The chemical problem at this site is that greasy and charged surfaces lie side by side. The target is a DUF1488 domain-containing protein from Bosea, perhaps only one domain of it. Its helices present Leu47, Leu64, Val68 and Leu95, with Leu96 in a loop nearby. These call for nonpolar partners, yet Arg45, Glu46 and Asp50 sit close by and carry charges that a binder must match or avoid. Gly67 and Gly48 add spots with no side chain at all.

The binder is a nanobody, which reaches its target mainly through three loops, CDR1 to CDR3. Each chain is numbered sequentially as shown, not by an antibody scheme. All structures and effects described here are the expectations of a structure prediction model, not measurements, and real binding may differ.

Target: MRLAMAFVFDAHTAPDLANWRQGVRFCMVDGTRRATCLIGTSTLRELGPDELESDKQCLAQFYLHCGVIASAAARLLGAGVSEGNSIVQVMLANLL

Starting nanobody, the first reference: EVQLVESGGGLVQAGGSLRLSCVASGITSSRRAAAWYRQPPGNERDWVATIFRGGPYSADSVKGRFTVSRDNAKNTLYLQMNSLEPEDTATYYCWDFRKRIWGQGTLVTVSS

This is the structural model for those sequences.
């Protein structure tokens, strides 16, 4: 039986900071496919009251909201947004 | 000018329940991205729960016990707190994403 192949957050691949702290890159997987996603620092900052001035603060903010970020990424990937060769960006509108 | 007013805090025994309210006054719209935070005595403010268009979600420490909801007609955000534990003792604040403002807080004390 084939279950619905939804992308989920890949906990085995550590998220990292994109160049110039433009955002957090993270991986989504659906068994055999992998997708690279990005959530920008400005979007992460909107998720809470704090300024994000260090790599540690940016990653902490990502992990705090990882569930909703991953859900938005999964919806984008399920809608056919860029399968494989480009980075899928999670924007604030995708979370609201 | 928008203001946020929390209420519903108080003293409750462990295992009990409380419902917090956060009423937004002034000119508001149907945008409803808002969050609850809490500040335990002597500690930093911690995130508790958020409600977005896609629904509510909460911190692992309160998942299953706390539920955030809202009533757009009343411009009110709620936090239903069940199975309260002494570690839930804190001042609870609501926070509005769009205006980026805090309420004044409401104190919850959970005794053992």
């Amino acid at each position: 039986m084939r279950l619905a192949m939804a992308f989920v957050f890949d906990a085995h691949t550590a998220p990292d900071l994109a160049n110039w702290r433009q955002g957090v890159r993270f991986c989504m997987v659906d068994g055999t496919r992998r997708a690279t996603c990005l959530i920008g620092t400005s979007t992460l900052r909107e998720l809470g009251p704090d300024e994000l001035e260090s790599d540690k603060q940016c990653l902490a903010q990502f992990y705090l909201h990882c569930g909703v970020i991953a859900s938005a990424a999964a919806r984008l990937l399920g809608a056919g947004v860029s399968e494989g060769n480009s980075i899928v960006q999670v924007m604030l509108a995708n979370l609201l | 000018e928008v203001q946020l007013v929390e209420s519903g805090g108080g003293l409750v025994q462990a295992g009990g329940s409380l419902r917090l309210s956060c009423v937004a006054s002034g000119i508001t719209s149907s945008r409803r991205a808002a969050a609850w935070y809490r500040q335990p005595p002597g500690n930093e403010r911690d995130w508790v729960a958020t409600i977005f268009r896609g629904g509510p979600y909460s911190a692992d420490s309160v998942k299953g016990r706390f539920t955030v909801s809202r009533d757009n007609a009343k411009n009110t955000l709620y936090l239903q707190m069940n199975s309260l534990e002494p570690e839930d003792t804190a001042t609870y604040y609501c926070w509005d994403f769009r205006k980026r403002i805090w309420g004044q807080g409401t104190l919850v004390t959970v005794s053992s």

The model gives this starting nanobody no dependable pose on the target, so its contacts cannot be read. Each candidate below is compared with the reference, meaning the best design so far.

## Candidate 1: F52D

Describe how the F52D variant, altered in CDR2, binds the target compared with the reference.

Result: It is predicted to bind more weakly than the reference, which stays unchanged. The mutation trades a large aromatic side chain for a small, negatively charged one. Neither version has a reliable modelled pose, so no contact explains the drop. A plausible inference is that a charge suits this position less well than a greasy ring.

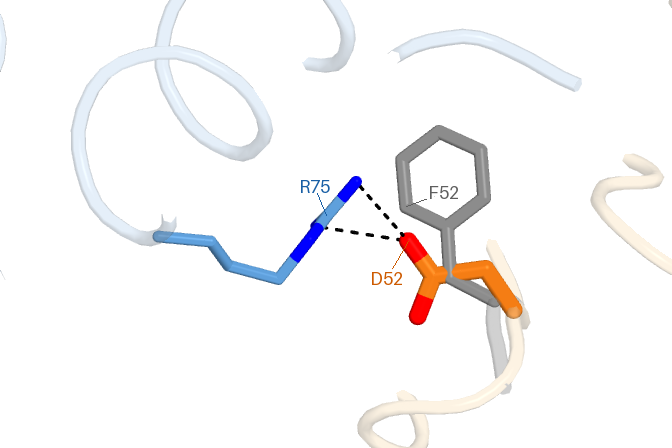
Close-up of F52D, with the old side chain in gray, the new one in orange and the target's Arg75 in blue; the old binder is laid onto the new pose. In every panel, a dashed line is a polar contact in that particular model; the text goes by what most predictions agree on, which may be fewer bonds.

## Candidate 2: F97Y

Evaluate F97Y, a mutation in CDR3: better binder, worse binder, or equivalent?

Result: Worse binder, by prediction, so the reference keeps Phe97. Tyrosine is phenylalanine plus a hydroxyl group, so the ring remains and only some polarity is added. With no trustworthy pose before or after, the contacts cannot say why this matters. The added polarity may be unwelcome here, but that is only a guess.

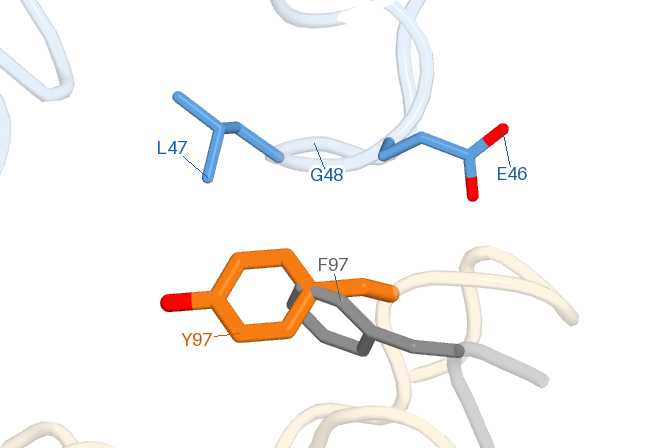
Close-up of F97Y with the target's Glu46, Leu47 and Gly48.

## Candidate 3: F52Y + G54S + F97V

Is F52Y + G54S + F97V, with two changes in CDR2 and one in CDR3, harmful or helpful?

Result: Helpful, apparently; the model expects better binding, and all three mutations enter the reference. A readable interface now appears. The binder's Tyr52 lies against the target's Leu47, Val68 and Leu96, while Ser54 makes slight contact with Val68 and Val97 grazes Glu46 and Leu96. Tyr52 makes the broadest of these contacts, which may reflect its large aromatic ring. Because the three changes arrive together, the gain cannot be assigned to any one of them.

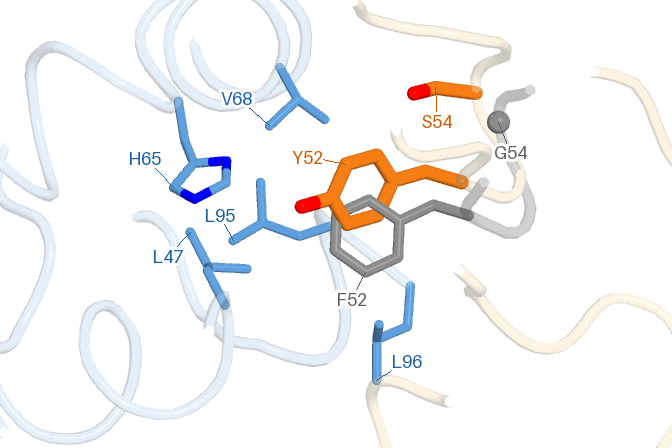
Close-up of F52Y and G54S with the target's Leu47, His65, Val68, Leu95 and Leu96.

## Candidate 4: R100Q

Could R100Q, in CDR3, cost the binder some of its grip on the target?

Result: Yes, the grip is predicted to loosen greatly, and the reference keeps Arg100. In the reference, Arg100 forms a salt bridge with the target's Glu46 and its side chain hydrogen-bonds to the backbone of Gly48. It does so despite sitting near the like-charged Arg45. Glutamine is polar but uncharged, so it cannot form the salt bridge, which probably accounts for much of the loss. The variant has no dependable pose.

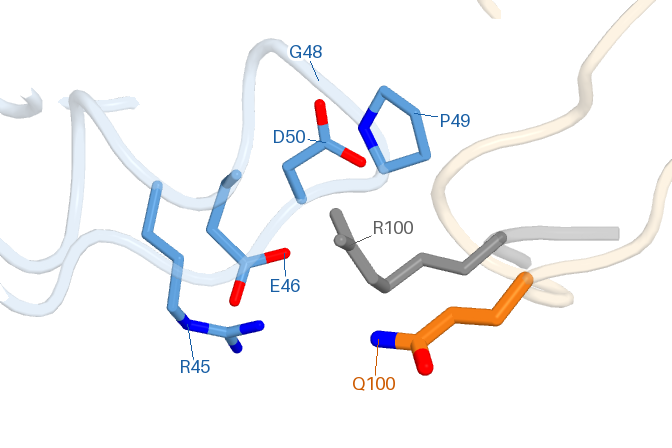
Close-up of R100Q with the target's Arg45, Glu46, Gly48, Pro49 and Asp50; the variant is laid onto the earlier design's pose.

## Candidate 5: R53L

Say we engineer R53L into CDR2. Gain, loss, or no real change in binding?

Result: Gain, according to the model, and Leu53 joins the reference. The contacts do not explain it: Arg53 rests against the target's Leu96, whereas Leu53 has no lasting contact with the target. One possibility is that a positive charge is poorly placed beside a greasy leucine, so that removing it helps even without a new contact.

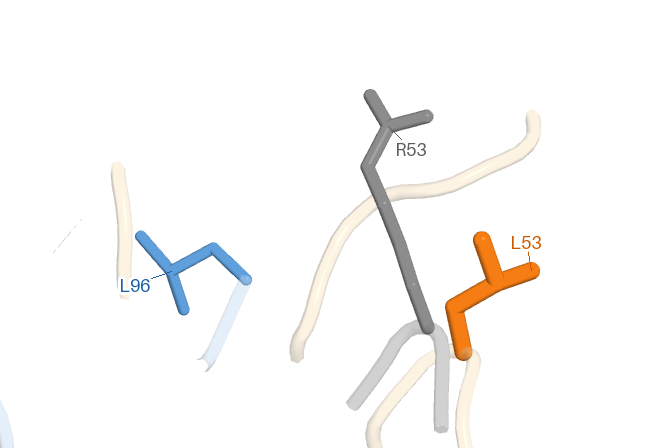
Close-up of R53L with the target's Leu96.

## Candidate 6: W95H

What is the net effect on binding when the reference is altered in CDR3 to give the W95H variant?

Result: A large net loss in predicted binding, so Trp95 stays. In the reference, Trp95 covers the target's Leu47, Gly48 and Pro49. Histidine is also a ring, but a smaller and more polar one, and it probably cannot cover the same nonpolar patch. The model no longer settles on a pose.

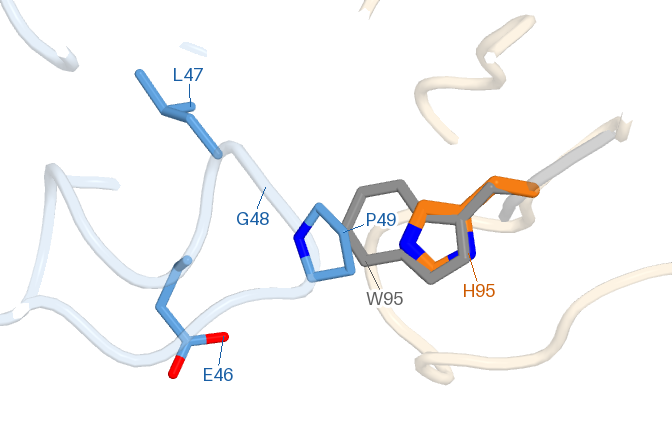
Close-up of W95H with the target's Glu46, Leu47, Gly48 and Pro49; the variant is laid onto the earlier design's pose.

## Candidate 7: Y57Q

Describe how the Y57Q variant, changed at the end of CDR2, binds the target compared with the reference.

Result: It is expected to bind far more weakly than the reference, which is kept. There, Tyr57 packs against the target's Gly67 and Val68 and hydrogen-bonds to Ser71. Glutamine is polar but has no aromatic ring, so the likely cost is the packing. No reliable pose remains.

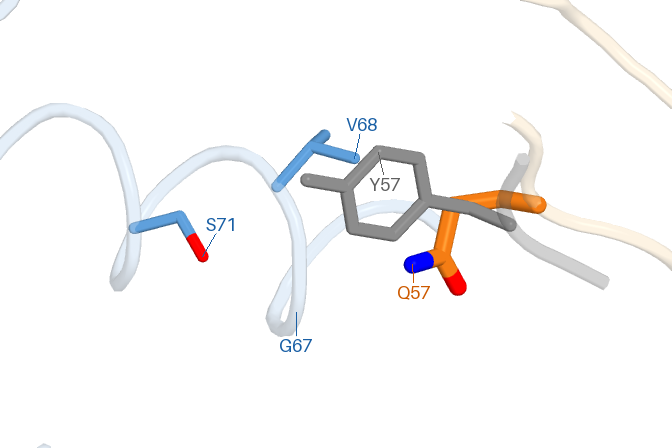
Close-up of Y57Q with the target's Gly67, Val68 and Ser71.

## Candidate 8: Y52R + S54N + Y57W

Evaluate Y52R + S54N + Y57W, three mutations in CDR2: better binder, worse binder, or equivalent?

Result: Much worse binder, by prediction; none of the three is carried forward. The reference has Tyr52 on the target's Leu47, Val68 and Leu96, Ser54 lightly touching Val68 and Arg75, and Tyr57 on Gly67 and Val68 with a hydrogen bond to Ser71. The variant has no dependable pose to set against this. Placing a charge at position 52, amid nonpolar residues, is a likely problem, but the combination does not show how much each change contributes.

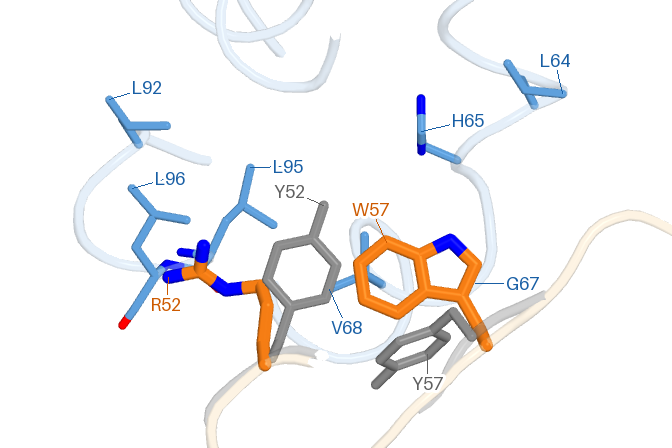
Close-up of Y52R and Y57W with the target's Leu64, His65, Gly67, Val68, Leu92, Leu95 and Leu96; the variant is laid onto the earlier design's pose.

## Candidate 9: S54N

Is S54N, now alone in CDR2, harmful or helpful?

Result: Harmful, apparently; binding is predicted to be weaker, and Ser54 remains in the reference. The contacts do not account for this. Asn54 lies against the target's Arg75, where Ser54 makes only light contact with Val68 and Arg75, and the binder's Leu53 now reaches Leu96. More contact does not always mean a better predicted binder.

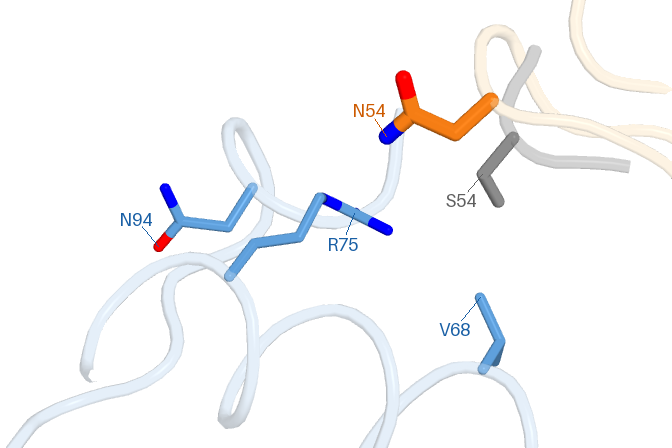
Close-up of S54N with the target's Val68, Arg75 and Asn94.

## Candidate 10: Y57R

Could Y57R, in CDR2, cost the binder some of its grip on the target?

Result: Yes, the grip is expected to loosen severely, and Tyr57 is retained. The mutation removes the ring that packs on the target's Gly67 and Val68, along with the hydrogen bond to Ser71. Arginine is long and charged, which probably suits this largely nonpolar contact badly. The variant's pose is not reliable.

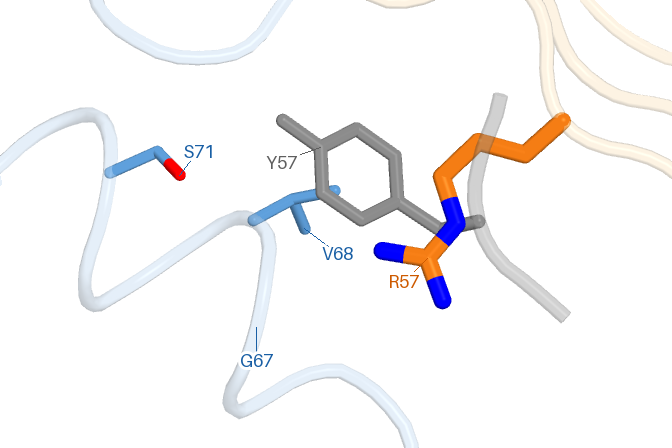
Close-up of Y57R with the target's Gly67, Val68 and Ser71.

## Candidate 11: L53P

Say we engineer L53P into CDR2. Gain, loss, or no real change in binding?

Result: Gain, in the model's estimate, and Pro53 enters the reference. Leu53 has no steady partner on the target, while Pro53 packs on Leu96. Both side chains are nonpolar, so greasiness alone does not separate them; the new contact with Leu96 is the likelier reason.

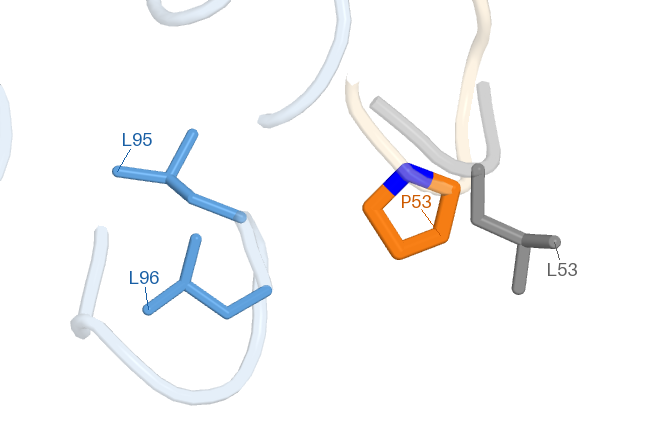
Close-up of L53P with the target's Leu95 and Leu96.

## Candidate 12: V97L

What is the net effect on binding when the reference is altered in CDR3 to give the V97L variant?

Result: No net effect is predicted, and the reference stands. Val97 packs on the target's Leu96; Leu97 touches Leu96 more lightly, along with Glu46 and Leu47. Both are nonpolar and similar in size, which may be why the swap is tolerated.

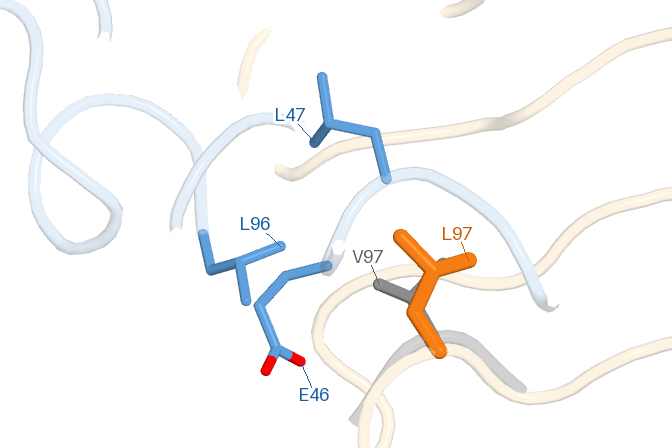
Close-up of V97L with the target's Glu46, Leu47 and Leu96.

## Candidate 13: P53L + W95T + R100Y

Describe how the P53L + W95T + R100Y variant, with one change in CDR2 and two in CDR3, binds the target compared with the reference.

Result: It is predicted to bind far more weakly, so all three mutations are dropped. In the reference, Pro53 packs on the target's Leu96 and Trp95 on Leu47, Gly48 and Pro49. Arg100 pairs with Glu46, and its side chain hydrogen-bonds to the backbone of Glu46 and Gly48. The variant loses any dependable pose. Loss of a large aromatic ring and of a positive charge may both matter, but their shares cannot be separated.

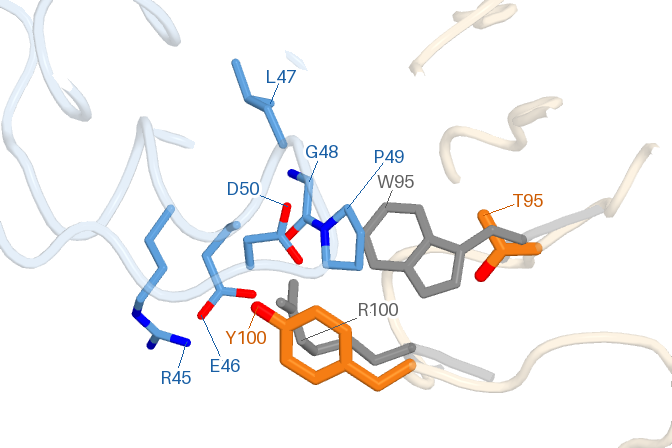
Close-up of W95T and R100Y with the target's Arg45, Glu46, Leu47, Gly48, Pro49 and Asp50; the variant is laid onto the earlier design's pose.

## Candidate 14: Y57I

Evaluate Y57I, in CDR2: better binder, worse binder, or equivalent?

Result: Worse binder, the model suggests, and Tyr57 stays. In the current reference, Tyr57 packs on the target's Gly67 and Val68. Ile57 keeps Val68 but exchanges Gly67 for His65. Elsewhere, the binder's Tyr52 gains a hydrogen bond to His65, while its framework Trp47 loses its packing there. Isoleucine is nonpolar but not aromatic, so greasiness alone seems not to replace the tyrosine ring.

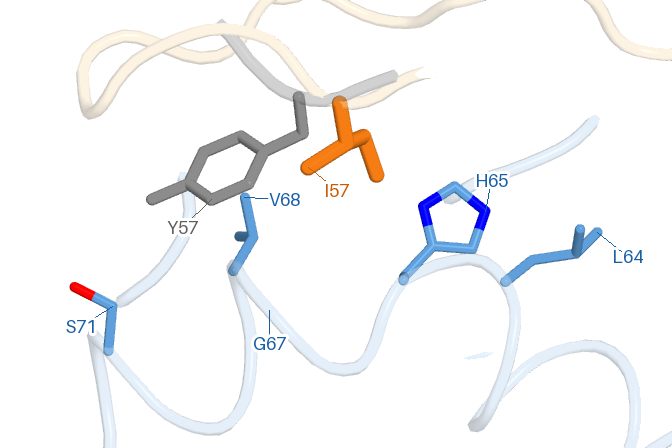
Close-up of Y57I with the target's Leu64, His65, Gly67, Val68 and Ser71.

## Candidate 15: V97I

Is V97I, in CDR3, harmful or helpful?

Result: Neither, apparently; predicted binding is about the same, and Val97 is kept. Both side chains pack on the target's Leu96. Isoleucine is only slightly larger than valine and equally nonpolar, which fits the lack of change.

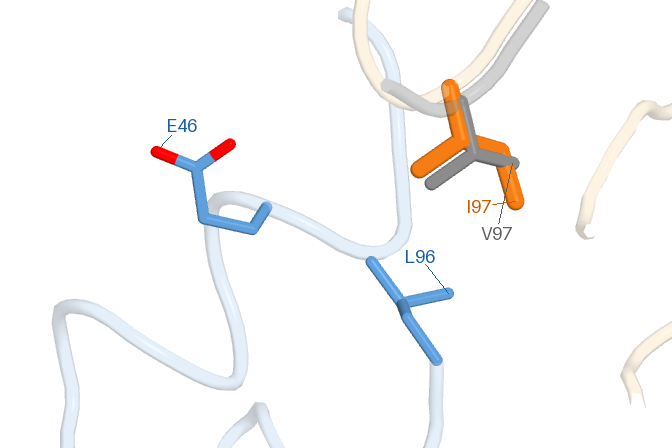
Close-up of V97I with the target's Glu46 and Leu96.

## Candidate 16: P53Q + W95R + R100K

Could P53Q + W95R + R100K, one mutation in CDR2 and two in CDR3, cost the binder some of its grip on the target?

Result: Yes, a great deal of it, by prediction, and the reference is untouched. At stake are Pro53 on the target's Leu96, Trp95 on Leu47, Gly48 and Pro49, and Arg100 with its salt bridge to Glu46 and hydrogen bonds to the backbone of Glu46 and Gly48. No reliable pose survives. Lysine preserves the positive charge, so putting a charged arginine in place of Trp95 is a more obvious suspect, though the trio does not isolate it.

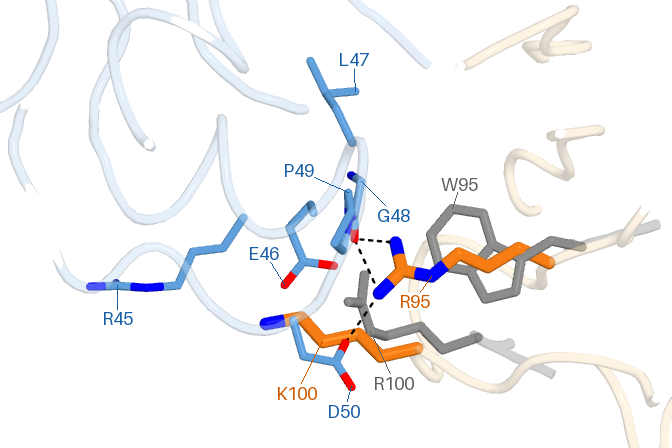
Close-up of W95R and R100K with the target's Arg45, Glu46, Leu47, Gly48, Pro49 and Asp50.

## Candidate 17: R31V

Say we engineer R31V into CDR1. Gain, loss, or no real change in binding?

Result: No real change is predicted, and Arg31 stays. Neither Arg31 nor Val31 holds a steady contact with the target, which probably explains why even losing a charge matters little. The neighboring Arg32 of the binder does gain a side-chain hydrogen bond to the backbone of the target's Leu96, with no clear benefit.

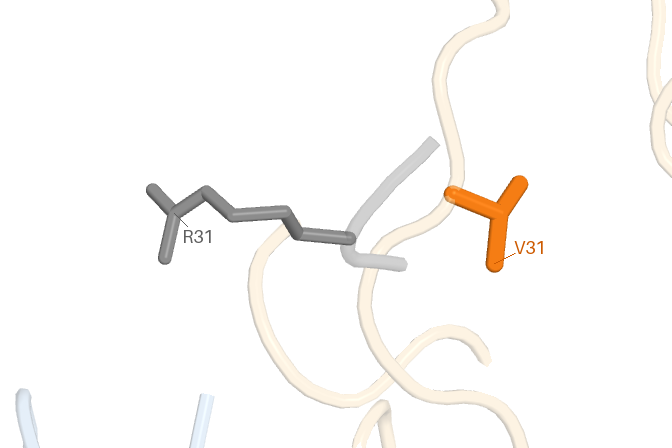
Close-up of R31V, with the old binder laid onto the new pose and no target residue close enough to be drawn.

## The final design

The best design is the reference left standing: the starting nanobody with F52Y, R53P, G54S and F97V. It is predicted to bind far better than the start, and its modelled interface is confident.

Final design: EVQLVESGGGLVQAGGSLRLSCVASGITSSRRAAAWYRQPPGNERDWVATIYPSGPYSADSVKGRFTVSRDNAKNTLYLQMNSLEPEDTATYYCWDVRKRIWGQGTLVTVSS

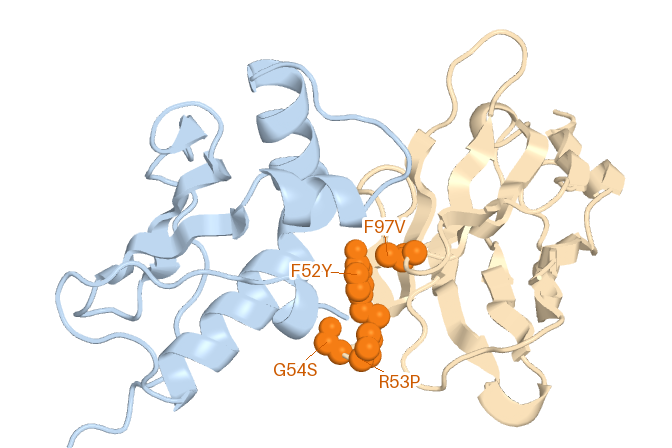
The whole final complex, with the target in pale blue, the binder in pale orange and the side chains that differ from the start as orange spheres.

## What this target wants from a binder

The predictions favor a greasy, largely aromatic surface anchored by one positive charge. At position 95, they favor tryptophan over the target's Leu47, Gly48 and Pro49; histidine alone is much worse, and threonine and arginine appear only in failing combinations. At position 100, they favor arginine, which pairs with Glu46. Glutamine alone is much worse, while tyrosine and lysine remain untested on their own.

In CDR2, tyrosine at 57 is favored over glutamine, arginine and isoleucine; tryptophan is unresolved. Tyrosine at 52 contacts Leu47, Val68 and Leu96, but its own share of the gain is unknown. Aspartate does poorly there, and arginine is suspect. At 53, a nonpolar residue is favored over arginine, with proline ahead of leucine. At 54, serine is preferred to asparagine, for reasons the contacts leave open.

Position 97 appears to accept valine, leucine or isoleucine equally against Leu96, and position 31 appears free to vary. Framework residues Tyr37 and Trp102 on Pro49, and Trp47 on Leu64 and His65, also support the modelled interface, though none is tested by mutation. The main things to avoid are polar or charged replacements where the binder meets the leucines and Val68, and the loss of the positive charge facing Glu46.